Improving a Modelled Antibody Against a CENP-V/GFA Domain, Swap by Swap

The target is a bacterial CENP-V/GFA domain-containing protein, and the binder is an antibody Fv, a heavy and a light variable domain.

Target sequence: MHHTYRGACHCGRVTFELQAKLDYVMDCNCSVCRRGGALWHGTADQYLRILSGEEDLVLYQFHTRTAKHYFCKHCGIRPFSRPRLDPGKWVVNVRCIDEVDLAALPVRKFDGANWEIAAKALYAQRA

Starting antibody, each chain numbered straight through from 1: VH: QVQLQQSGTELKKPGASVKISCKATGYLITNWEIEWIKQRPGHGLEWIGEILPGDPWINYNENFKGKATFTANTSSNTVYMQLSSLTSEDSAVYYCARMGPRVKFAYWGQGTLVTVSA VL: DIVMTQSQKFMSTSVGDRVSVTCKASQNIDYSLAWYQEKPGQSPKTLIYSTSRRASGVPDRFTGSASGTDFTLTITNVQSEDLAEYFCQQYQDSPWTFGGGTKLEIK

Modelled complex:
């Protein structure tokens, strides 16, 4: 059963709606994520709706990696991104959703610094 | 307002090259990928590849590796696609399109017709 | 590569009718599916993204739906300006691929 959450970047220009069952969040240690500090919820495309500020986003992408890192160009917050594992899906920064009690959610580690091994483990958990 | 203005019609002989420009207004080309798409009569649409200017980041469709080469000039806010070793199979309308976070092909250029004939 | 198949190349309809354009994915693409409209003499434009969400300015008579890997664009109360070619396009995985297109003619 999905609950509807509202989230935003810090300056409020980028706003979104997430339909989700938030039972845990992912903490990724890859080079971008360790600097940004986001806590991720992965979701299929239809469960994230960008409500405003699409043109206030900036795409960051580097080398051969397929992950698409989106930042608000005004405040620098990363509200959501497209993950390397599933480029048609979203990872949503749950820190951008004020109504969520992050202390109440289990945090699972994802070793994005060793992506090949970590991705195989995550894929094996998906039936 | 995001707009993509492409260079005009090209008439080329087999074996030649062509360079198509795509000038963006309303945003900086370093902020969003530009996609390139081929449309042949009767063959629909085919994705050629994409570029995020700057570093840059480039991804070619395997079918176009060696055929298409992407470049950009950030000071003129323009991306380019060069097609090499032209054959009649390269006769098509070519579009540039800017990605969006929701949709791969959010804004489209007007198209550039390339005709290859002896 | 994910193959997108639009089995009907041509469809004919009349103003006021309801028409459905179909598209099948060769594998699961979840909901990462867009529909584009290409009117004569114009560039393509986005109608639908995320299977069922209308792009800005698209009339509510355009709707998108799916059953498994079968995707449908439905146009109700067809208007003369709906004369166009319609393409589905998946964005689940690279390379990004299109259906072959369906030309809608208005009688």
């Amino acid at each position: 059963m999905h609950h509807t959450y509202r989230g935003a970047c810090h300056c409020g220009r980028v706003t979104f709606e997430l339909q989700a069952k938030l039972d845990y969040v992912m903490d990724c240690n890859c080079s971008v994520c360790r600097r940004g500090g986001a806590l991720w919820h992965g979701t299929a495309d239809q469960y994230l709706r960008i409500l405003s500020g699409e043109e206030d986003l900036v795409l960051y992408q580097f080398h051969t990696r397929t992950a698409k890192h989106y930042f608000c160009k005004h405040c620098g917050i990363r509200p959501f991104s497209r993950p390397r594992l599933d480029p048609g899906k979203w990872v949503v920064n749950v820190r951008c959703i004020d109504e969520v009690d992050l202390a109440a959610l289990p945090v699972r580690k994802f070793d994005g610094a060793n992506w090949e091994i970590a991705a195989k483990a995550l894929y094996a958990q998906r039936a | 307002q995001v707009q993509l203005q492409q260079s005009g019609t090209e008439l080329k002989k087999p074996g030649a090259s062509v360079k198509i420009s795509c000038k963006a207004t309303g945003y900086l080309i370093t902020n969003w990928e530009i996609e390139w798409i081929k449309q042949r009569p009767g063959h629909g649409l085919e994705w050629i590849g994409e570029i995020l200017p700057g570093d840059p980041w480039i991804n070619y469709n395997e079918n176009f590796k060696g055929k298409a080469t992407f470049t950009a000039n950030t000071s003129s806010n323009t991306v380019y696609m060069q097609l090499s070793s032209l054959t009649s199979e390269d006769s098509a309308v070519y579009y540039c399109a800017r990605m969006g976070p929701r949709v791969k092909f959010a804004y489209w250029g007007q198209g550039t017709l390339v005709t290859v004939s002896a | 590569d994910i193959v997108m198949t639009q089995s009907q190349k041509f469809m004919s309809t009349s103003v006021g009718d309801r028409v459905s354009v179909t598209c099948k994915a060769s594998q699961n693409i979840d909901y990462s599916l867009a529909w584009y409209q290409e009117k004569p003499g114009q560039s393509p434009k986005t109608l639908i993204y995320s299977t069922s969400r209308r792009a800005s300015g698209v009339p509510d008579r355009f709707t998108g739906s799916a059953s498994g890997t079968d995707f449908t664009l439905t146009i109700t109360n067809v208007q003369s300006e709906d004369l166009a070619e319609y393409f589905c396009q998946q964005y689940q995985d690279s390379p990004w691929t299109f259906g072959g297109g369906t030309k809608l003619e208005i009688k």

Every structure and every binding effect below is computed from models, not measured, so each should be read as a prediction.

Flag on light-chain S32N plus light-chain Q92R, made together on the starting antibody: possible affinity gain, and this mutant becomes the parent. S32 lies in the first light-chain CDR and hydrogen-bonds to the backbone of the target's G88. N32 keeps that bond and also packs against G88. Q92, in the third light-chain CDR, shares a backbone-to-backbone hydrogen bond with G88, while R92 instead forms a salt bridge with the target's D86. A positive side chain plausibly suits this acidic spot, but the two swaps arrive together, so neither can be credited alone.

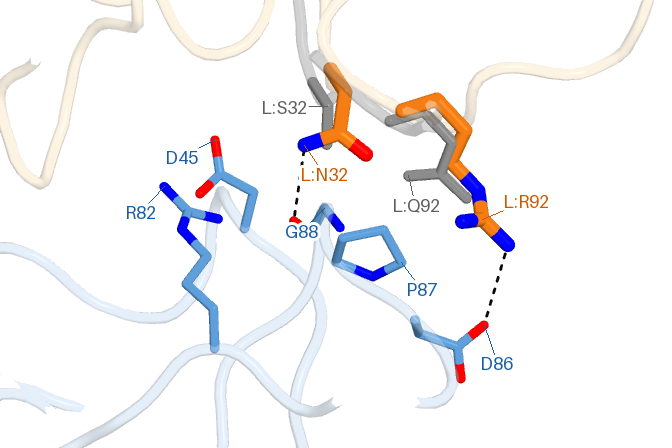
Light-chain S32N and Q92R, with the old side chains in gray, the new ones in orange and target residues D45, R82, D86, P87 and G88 in blue. In every panel, a dashed line is a polar contact in that particular model; the description keeps to bonds found in a majority of the models.

The light-chain D93S mutant's predicted binding to the target parallels that of the parent, which stays in place. D93 sits in the third light-chain CDR, at the edge of the interface, where it makes only slight contact with the target's P87. S93 makes no lasting contact at all. The likely reason for the flat result is that there is little here to lose: the aspartate has no charged partner on the target in the model.

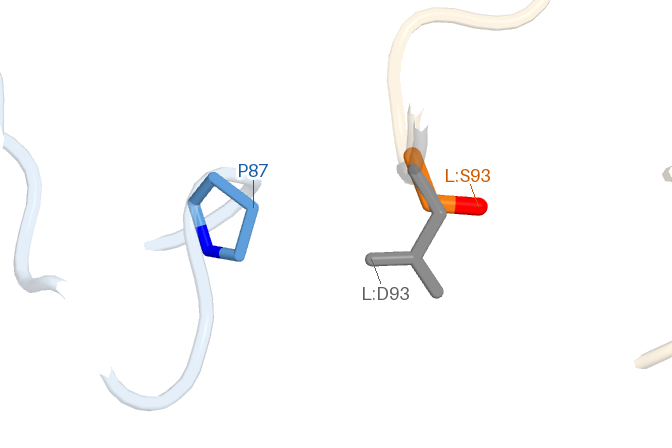
Light-chain D93S beside target residue P87.

Next come heavy-chain E33Q and light-chain R53K in one mutant. By the model's reckoning, it is about as good a binder as the parent, which is kept. E33, in the first heavy-chain CDR, packs against the target's L59 and forms a salt bridge with K68. Q33 keeps the packing and trades the salt bridge for a hydrogen bond to Q61. R53, in the second light-chain CDR, hydrogen-bonds to the backbone of Q46 and L48 and packs on Q46 and R49, despite sharing a positive charge with R49. K53 holds on to Q46 alone. Both new side chains remain polar, which may be why the pair is tolerated, though a gain at one site could hide a loss at the other.

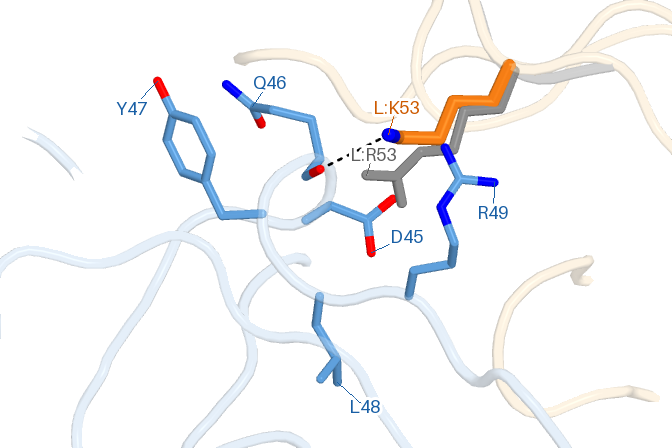
Light-chain R53K near target residues D45, Q46, Y47, L48 and R49.

Predicted binding after light-chain R53F is on par with that of the parent, so nothing is carried forward. The arginine's hydrogen bonds to the backbone of Q46 and L48 disappear, as does its contact with R49. What remains is F53 packing against Q46. The swap also takes a positive charge away from the target's own R49, and that relief may offset the lost hydrogen bonds.

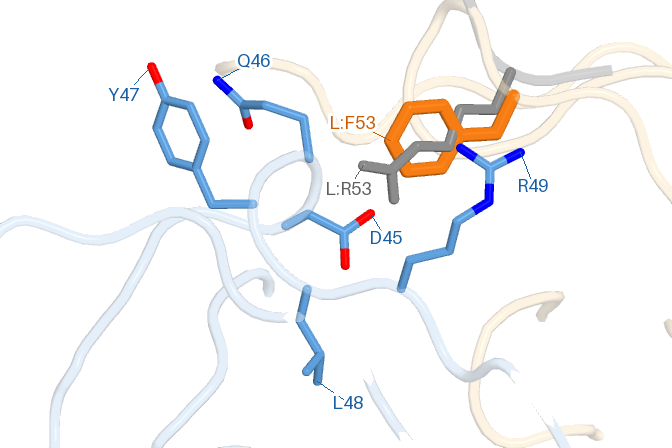
Light-chain R53F near target residues D45, Q46, Y47, L48 and R49.

Introducing heavy-chain E33F into the binder lowers its predicted affinity for the target, and the parent stands. The phenylalanine still packs on L59, as the glutamate does, but the salt bridge with K68 is gone. The probable cause is polarity: an uncharged, greasy ring cannot answer the lysine's positive charge, and it makes no hydrogen bond to Q61 in its place, as the glutamine did in the earlier double mutant.

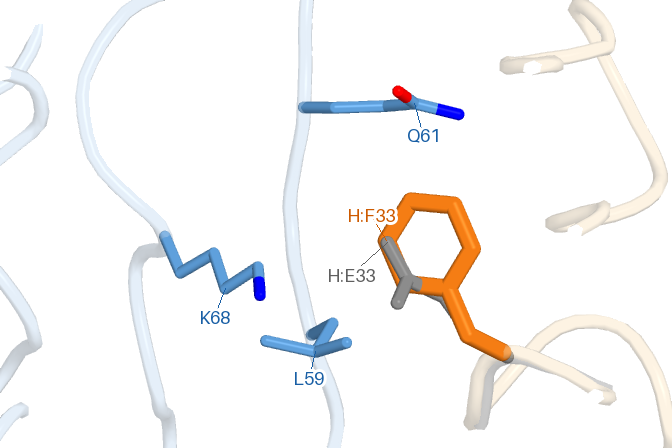
Heavy-chain E33F near target residues L59, Q61 and K68.

Heavy-chain N31D: no real change in predicted binding, and the parent is retained. This residue, in the first heavy-chain CDR, packs on the target's V58 and pairs with L59 through a backbone-to-backbone hydrogen bond. D31 does both of these things too. Since that hydrogen bond belongs to the backbone, it does not depend directly on which side chain is present, which probably explains why the swap matters so little.

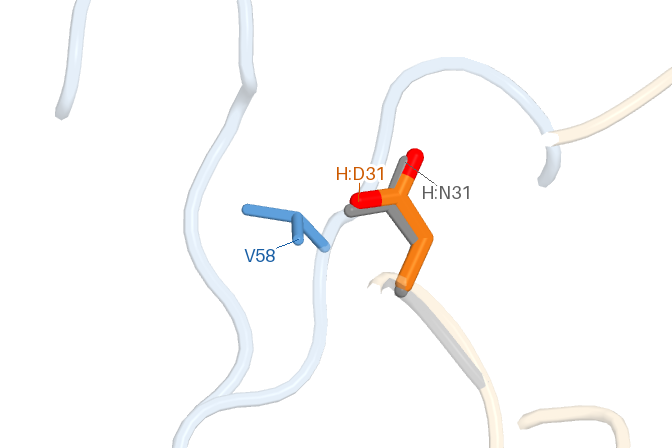
Heavy-chain N31D beside target residue V58.

Flag on light-chain R53G: possible affinity loss, so the parent is unchanged. Glycine has no side chain to offer, and position 53 loses all its steady contacts with Q46, L48 and R49. Elsewhere in the model, light-chain N32 gains a hydrogen bond to D45 and S50 packs on Q46, while heavy-chain W57 lets go of Q61 and R98 loses its salt bridge with E55. Lysine and phenylalanine at position 53 each kept some packing on Q46, so the fault may lie in having nothing there at all.

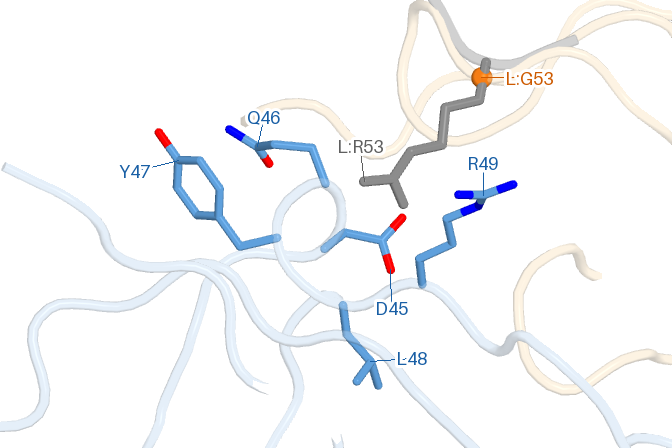
Light-chain R53G near target residues D45, Q46, Y47, L48 and R49.

Heavy-chain E33F returns, this time joined by light-chain D93F. The double mutant's predicted binding to the target underperforms that of the parent, which is kept. F33 packs on L59 and K68 but again has no salt bridge. F93 packs on D86 and P87, a fuller contact than D93 makes, and light-chain R92 gains a backbone-to-backbone hydrogen bond with G88. These additions do not bring the mutant level with the parent. The lost negative charge opposite K68 remains a reasonable explanation, since E33F alone also scores as a loss, but the separate effect of D93F stays unknown.

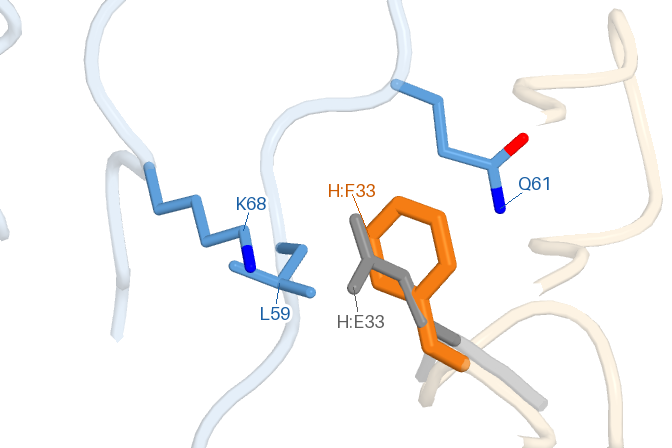
Heavy-chain E33F, from the mutant that also carries light-chain D93F, near target residues L59, Q61 and K68.

Heavy-chain D55E and heavy-chain P101L are made together. By the model's reckoning, the mutant is a far weaker binder than the parent, which remains. D55, in the second heavy-chain CDR, forms a salt bridge with the target's R65, and E55 keeps it. P101, in the third, packs on I50, E54, L57 and Y70, and its backbone hydrogen-bonds to R82. L101 retains all of that and reaches F80 and W90 as well. Some contacts fade elsewhere, including heavy-chain W57 on Q61 and part of what light-chain R53 holds. Even so, the contacts do not account for so large a drop, and the two swaps cannot be told apart.

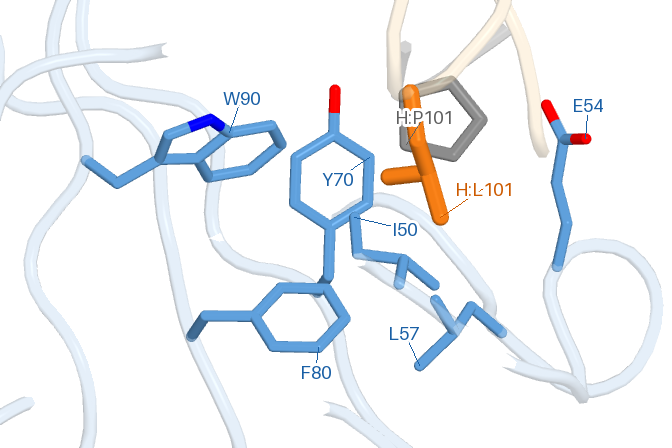
Heavy-chain P101L near target residues I50, E54, L57, Y70, F80 and W90.

Predicted binding after light-chain S50H together with light-chain R92H is far worse than that of the parent, which stays. In the parent, S50 in the second light-chain CDR hydrogen-bonds to the side chain of D45 and to the backbone of Q46, while R92 holds its salt bridge with D86. The model finds no trustworthy placement for the mutant, so its new contacts cannot be read. Histidine is much bulkier than serine and may not fit at position 50, but R92H could equally be at fault.

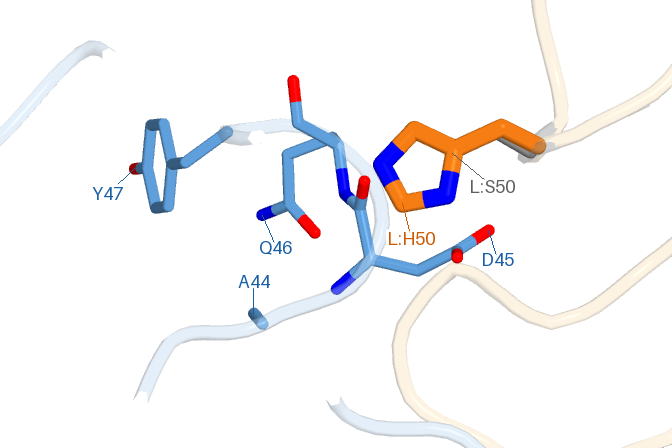
Light-chain S50H, laid onto the earlier design's pose, near target residues A44, D45, Q46 and Y47.

Introducing light-chain Y31L into the binder sharply lowers its predicted affinity for the target, and the parent is kept. Y31, in the first light-chain CDR, packs against Q46 on one of the target's helices. With leucine there, the model no longer settles on a reliable arrangement of the complex. As this is a single swap, the loss belongs to position 31. Leucine is greasy but lacks tyrosine's aromatic ring and its polar hydroxyl, and one or both may be what this spot calls for.

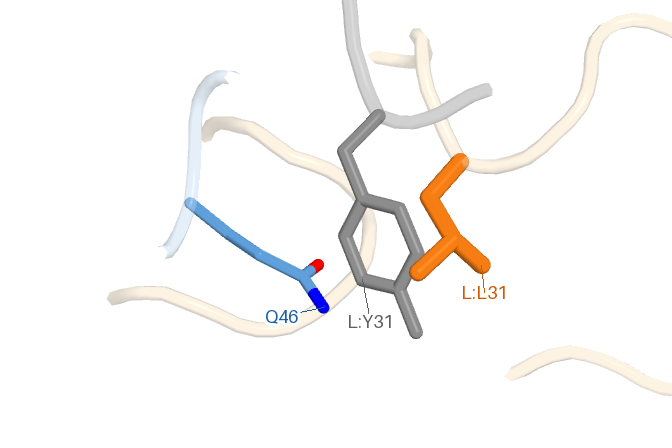
Light-chain Y31L beside target residue Q46.

Heavy-chain P56T: no real change in predicted binding, and the parent carries on. P56 sits in the second heavy-chain CDR and only grazes the target's R65. T56 has no lasting contact. A residue so loosely engaged probably contributes little of its own, so swapping it costs little.

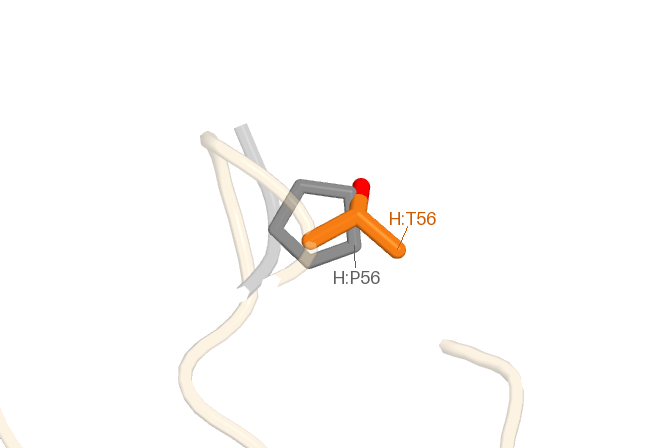
Heavy-chain P56T, with no target residue close enough to be drawn.

Flag on heavy-chain Y107S plus light-chain D30G: possible affinity loss, and a large one, so the parent holds. Y107, in the third heavy-chain CDR, hydrogen-bonds to the target's E55. D30, in the first light-chain CDR, sits loosely near K89 in the parent, although it forms a salt bridge with that lysine in the starting antibody. No dependable pose emerges for the mutant. Both swaps cut away side-chain bulk, which may unsettle the loops, but the model does not show which one does the harm.

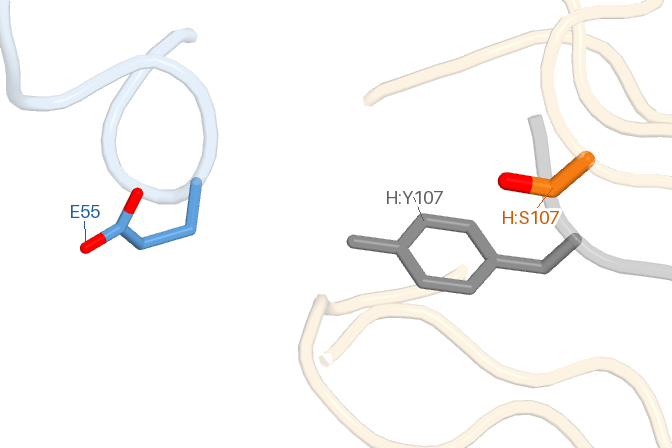
Heavy-chain Y107S beside target residue E55.

Heavy-chain W57G is paired with light-chain R53N, and the mutant's predicted binding to the target parallels that of the parent, which is retained. W57, in the second heavy-chain CDR, packs on Q61 and R65, whereas G57 only brushes T64. N53 gives up the arginine's hold on Q46 and L48 and just touches R49. Meanwhile, heavy-chain D55 gains a hydrogen bond to Q61. That new bond may make up for part of what is lost, though the contacts do not fully explain how two such reductions come out even.

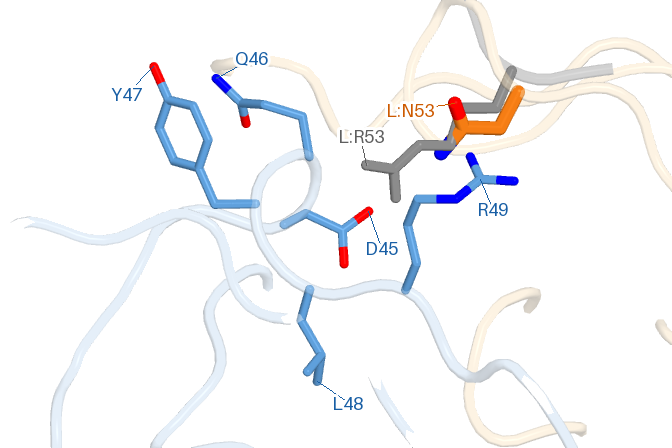
Light-chain R53N near target residues D45, Q46, Y47, L48 and R49.

Heavy-chain M99Y and light-chain D93Y go in together. By the model's reckoning, the mutant is a far weaker binder than the parent, which stays. M99, in the third heavy-chain CDR, lightly touches L59 and Y70, and D93 is similarly slight against P87. The model gives no reliable pose for the mutant, so the contacts cannot explain the drop. Tyrosine is larger and more rigid than methionine and may crowd the centre of the interface, but D93Y has not been separated from it.

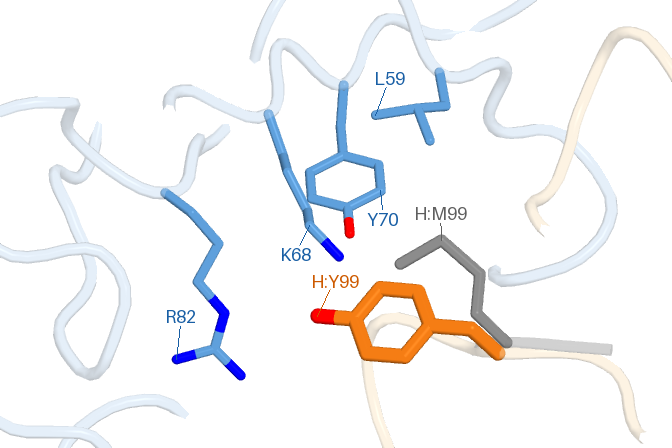
Heavy-chain M99Y near target residues L59, K68, Y70 and R82.

Predicted binding after heavy-chain L52Y is better than that of the parent, and this mutant takes over as the new parent. L52, in the second heavy-chain CDR, packs on L59 and Q61. Y52 keeps both, adds packing on Y60, and hydrogen-bonds to the backbone of L59 and Q61. Around it, heavy-chain W32 gains packing on V58 and L59, and D55 packs on F62. There are costs too: W57 leaves Q61, and both R98 and Y107 lose their bonds to E55. The likeliest reason for the gain is that tyrosine can pack and hydrogen-bond at once, where leucine can only pack.

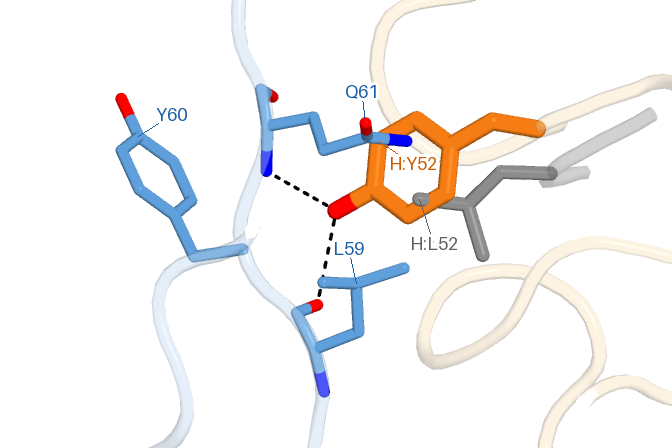
Heavy-chain L52Y near target residues L59, Y60 and Q61.

Introducing heavy-chain R102H together with light-chain Y31H into the binder keeps its predicted affinity for the target about the same, so the parent is not replaced. R102, in the third heavy-chain CDR, packs on I50 and forms a salt bridge with E54. H102 gives up the salt bridge, hydrogen-bonds to the backbone of L48, and packs on I50 and W90. H31 still packs on Q46 and adds a hydrogen bond to it. Histidine, like tyrosine, is both aromatic and polar, which may be why position 31 accepts it when it does not accept leucine.

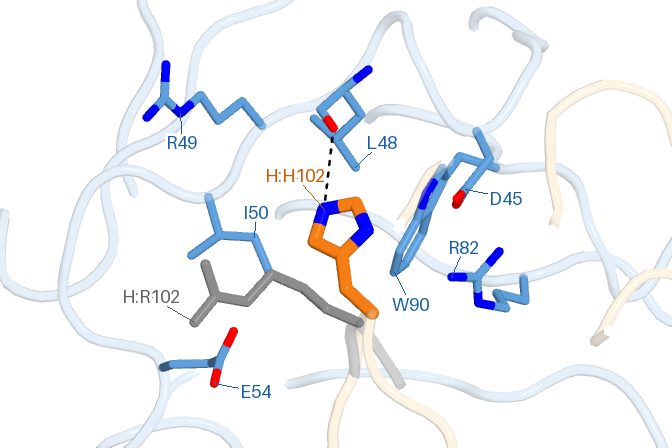
Heavy-chain R102H near target residues D45, L48, R49, I50, E54, R82 and W90.

The best design overall is therefore the L52Y mutant, which carries light-chain S32N and Q92R along with heavy-chain L52Y. It is predicted to bind far better than the starting antibody, and its interface is modelled with moderate confidence.

Final antibody: VH: QVQLQQSGTELKKPGASVKISCKATGYLITNWEIEWIKQRPGHGLEWIGEIYPGDPWINYNENFKGKATFTANTSSNTVYMQLSSLTSEDSAVYYCARMGPRVKFAYWGQGTLVTVSA VL: DIVMTQSQKFMSTSVGDRVSVTCKASQNIDYNLAWYQEKPGQSPKTLIYSTSRRASGVPDRFTGSASGTDFTLTITNVQSEDLAEYFCQQYRDSPWTFGGGTKLEIK

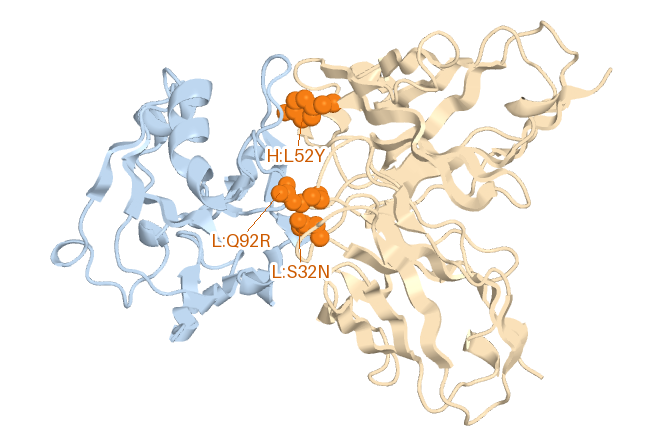
The whole final complex, with the target in pale blue, the binder in pale orange and the side chains that differ from the start as orange spheres.

What does this target want from a binder? On the heavy-chain side, the predictions favor side chains that cover the strand around L57 to Y60 and also bond to it. Position 52 is the clearest case, where a tyrosine that packs and hydrogen-bonds is favored over a leucine. Position 33, facing K68 and Q61, favors a polar side chain: glutamate serves well, glutamine appears tolerated alongside another swap, and phenylalanine loses out both times it is tried. Position 31 accepts asparagine or aspartate alike.

On the light-chain side, position 31 favors an aromatic, polar residue against Q46. Tyrosine works, histidine seems acceptable in company with R102H, and leucine is best avoided. Position 53 is forgiving: arginine and phenylalanine do equally well, lysine and asparagine pass in double mutants, and only bare glycine falls short. Asparagine at 32 and arginine at 92, near G88 and D86, are favored as a pair, with their separate shares unknown.

Some warnings carry more doubt because the swaps came in pairs. The predictions advise caution with D55E plus P101L, S50H plus R92H, Y107S plus D30G, and M99Y plus D93Y, without saying which member of each pair is to blame. Changes at the rim, such as light-chain D93S or heavy-chain P56T, are expected to matter little. The P101L mutant adds a last lesson: more contacts in a model do not guarantee better predicted binding.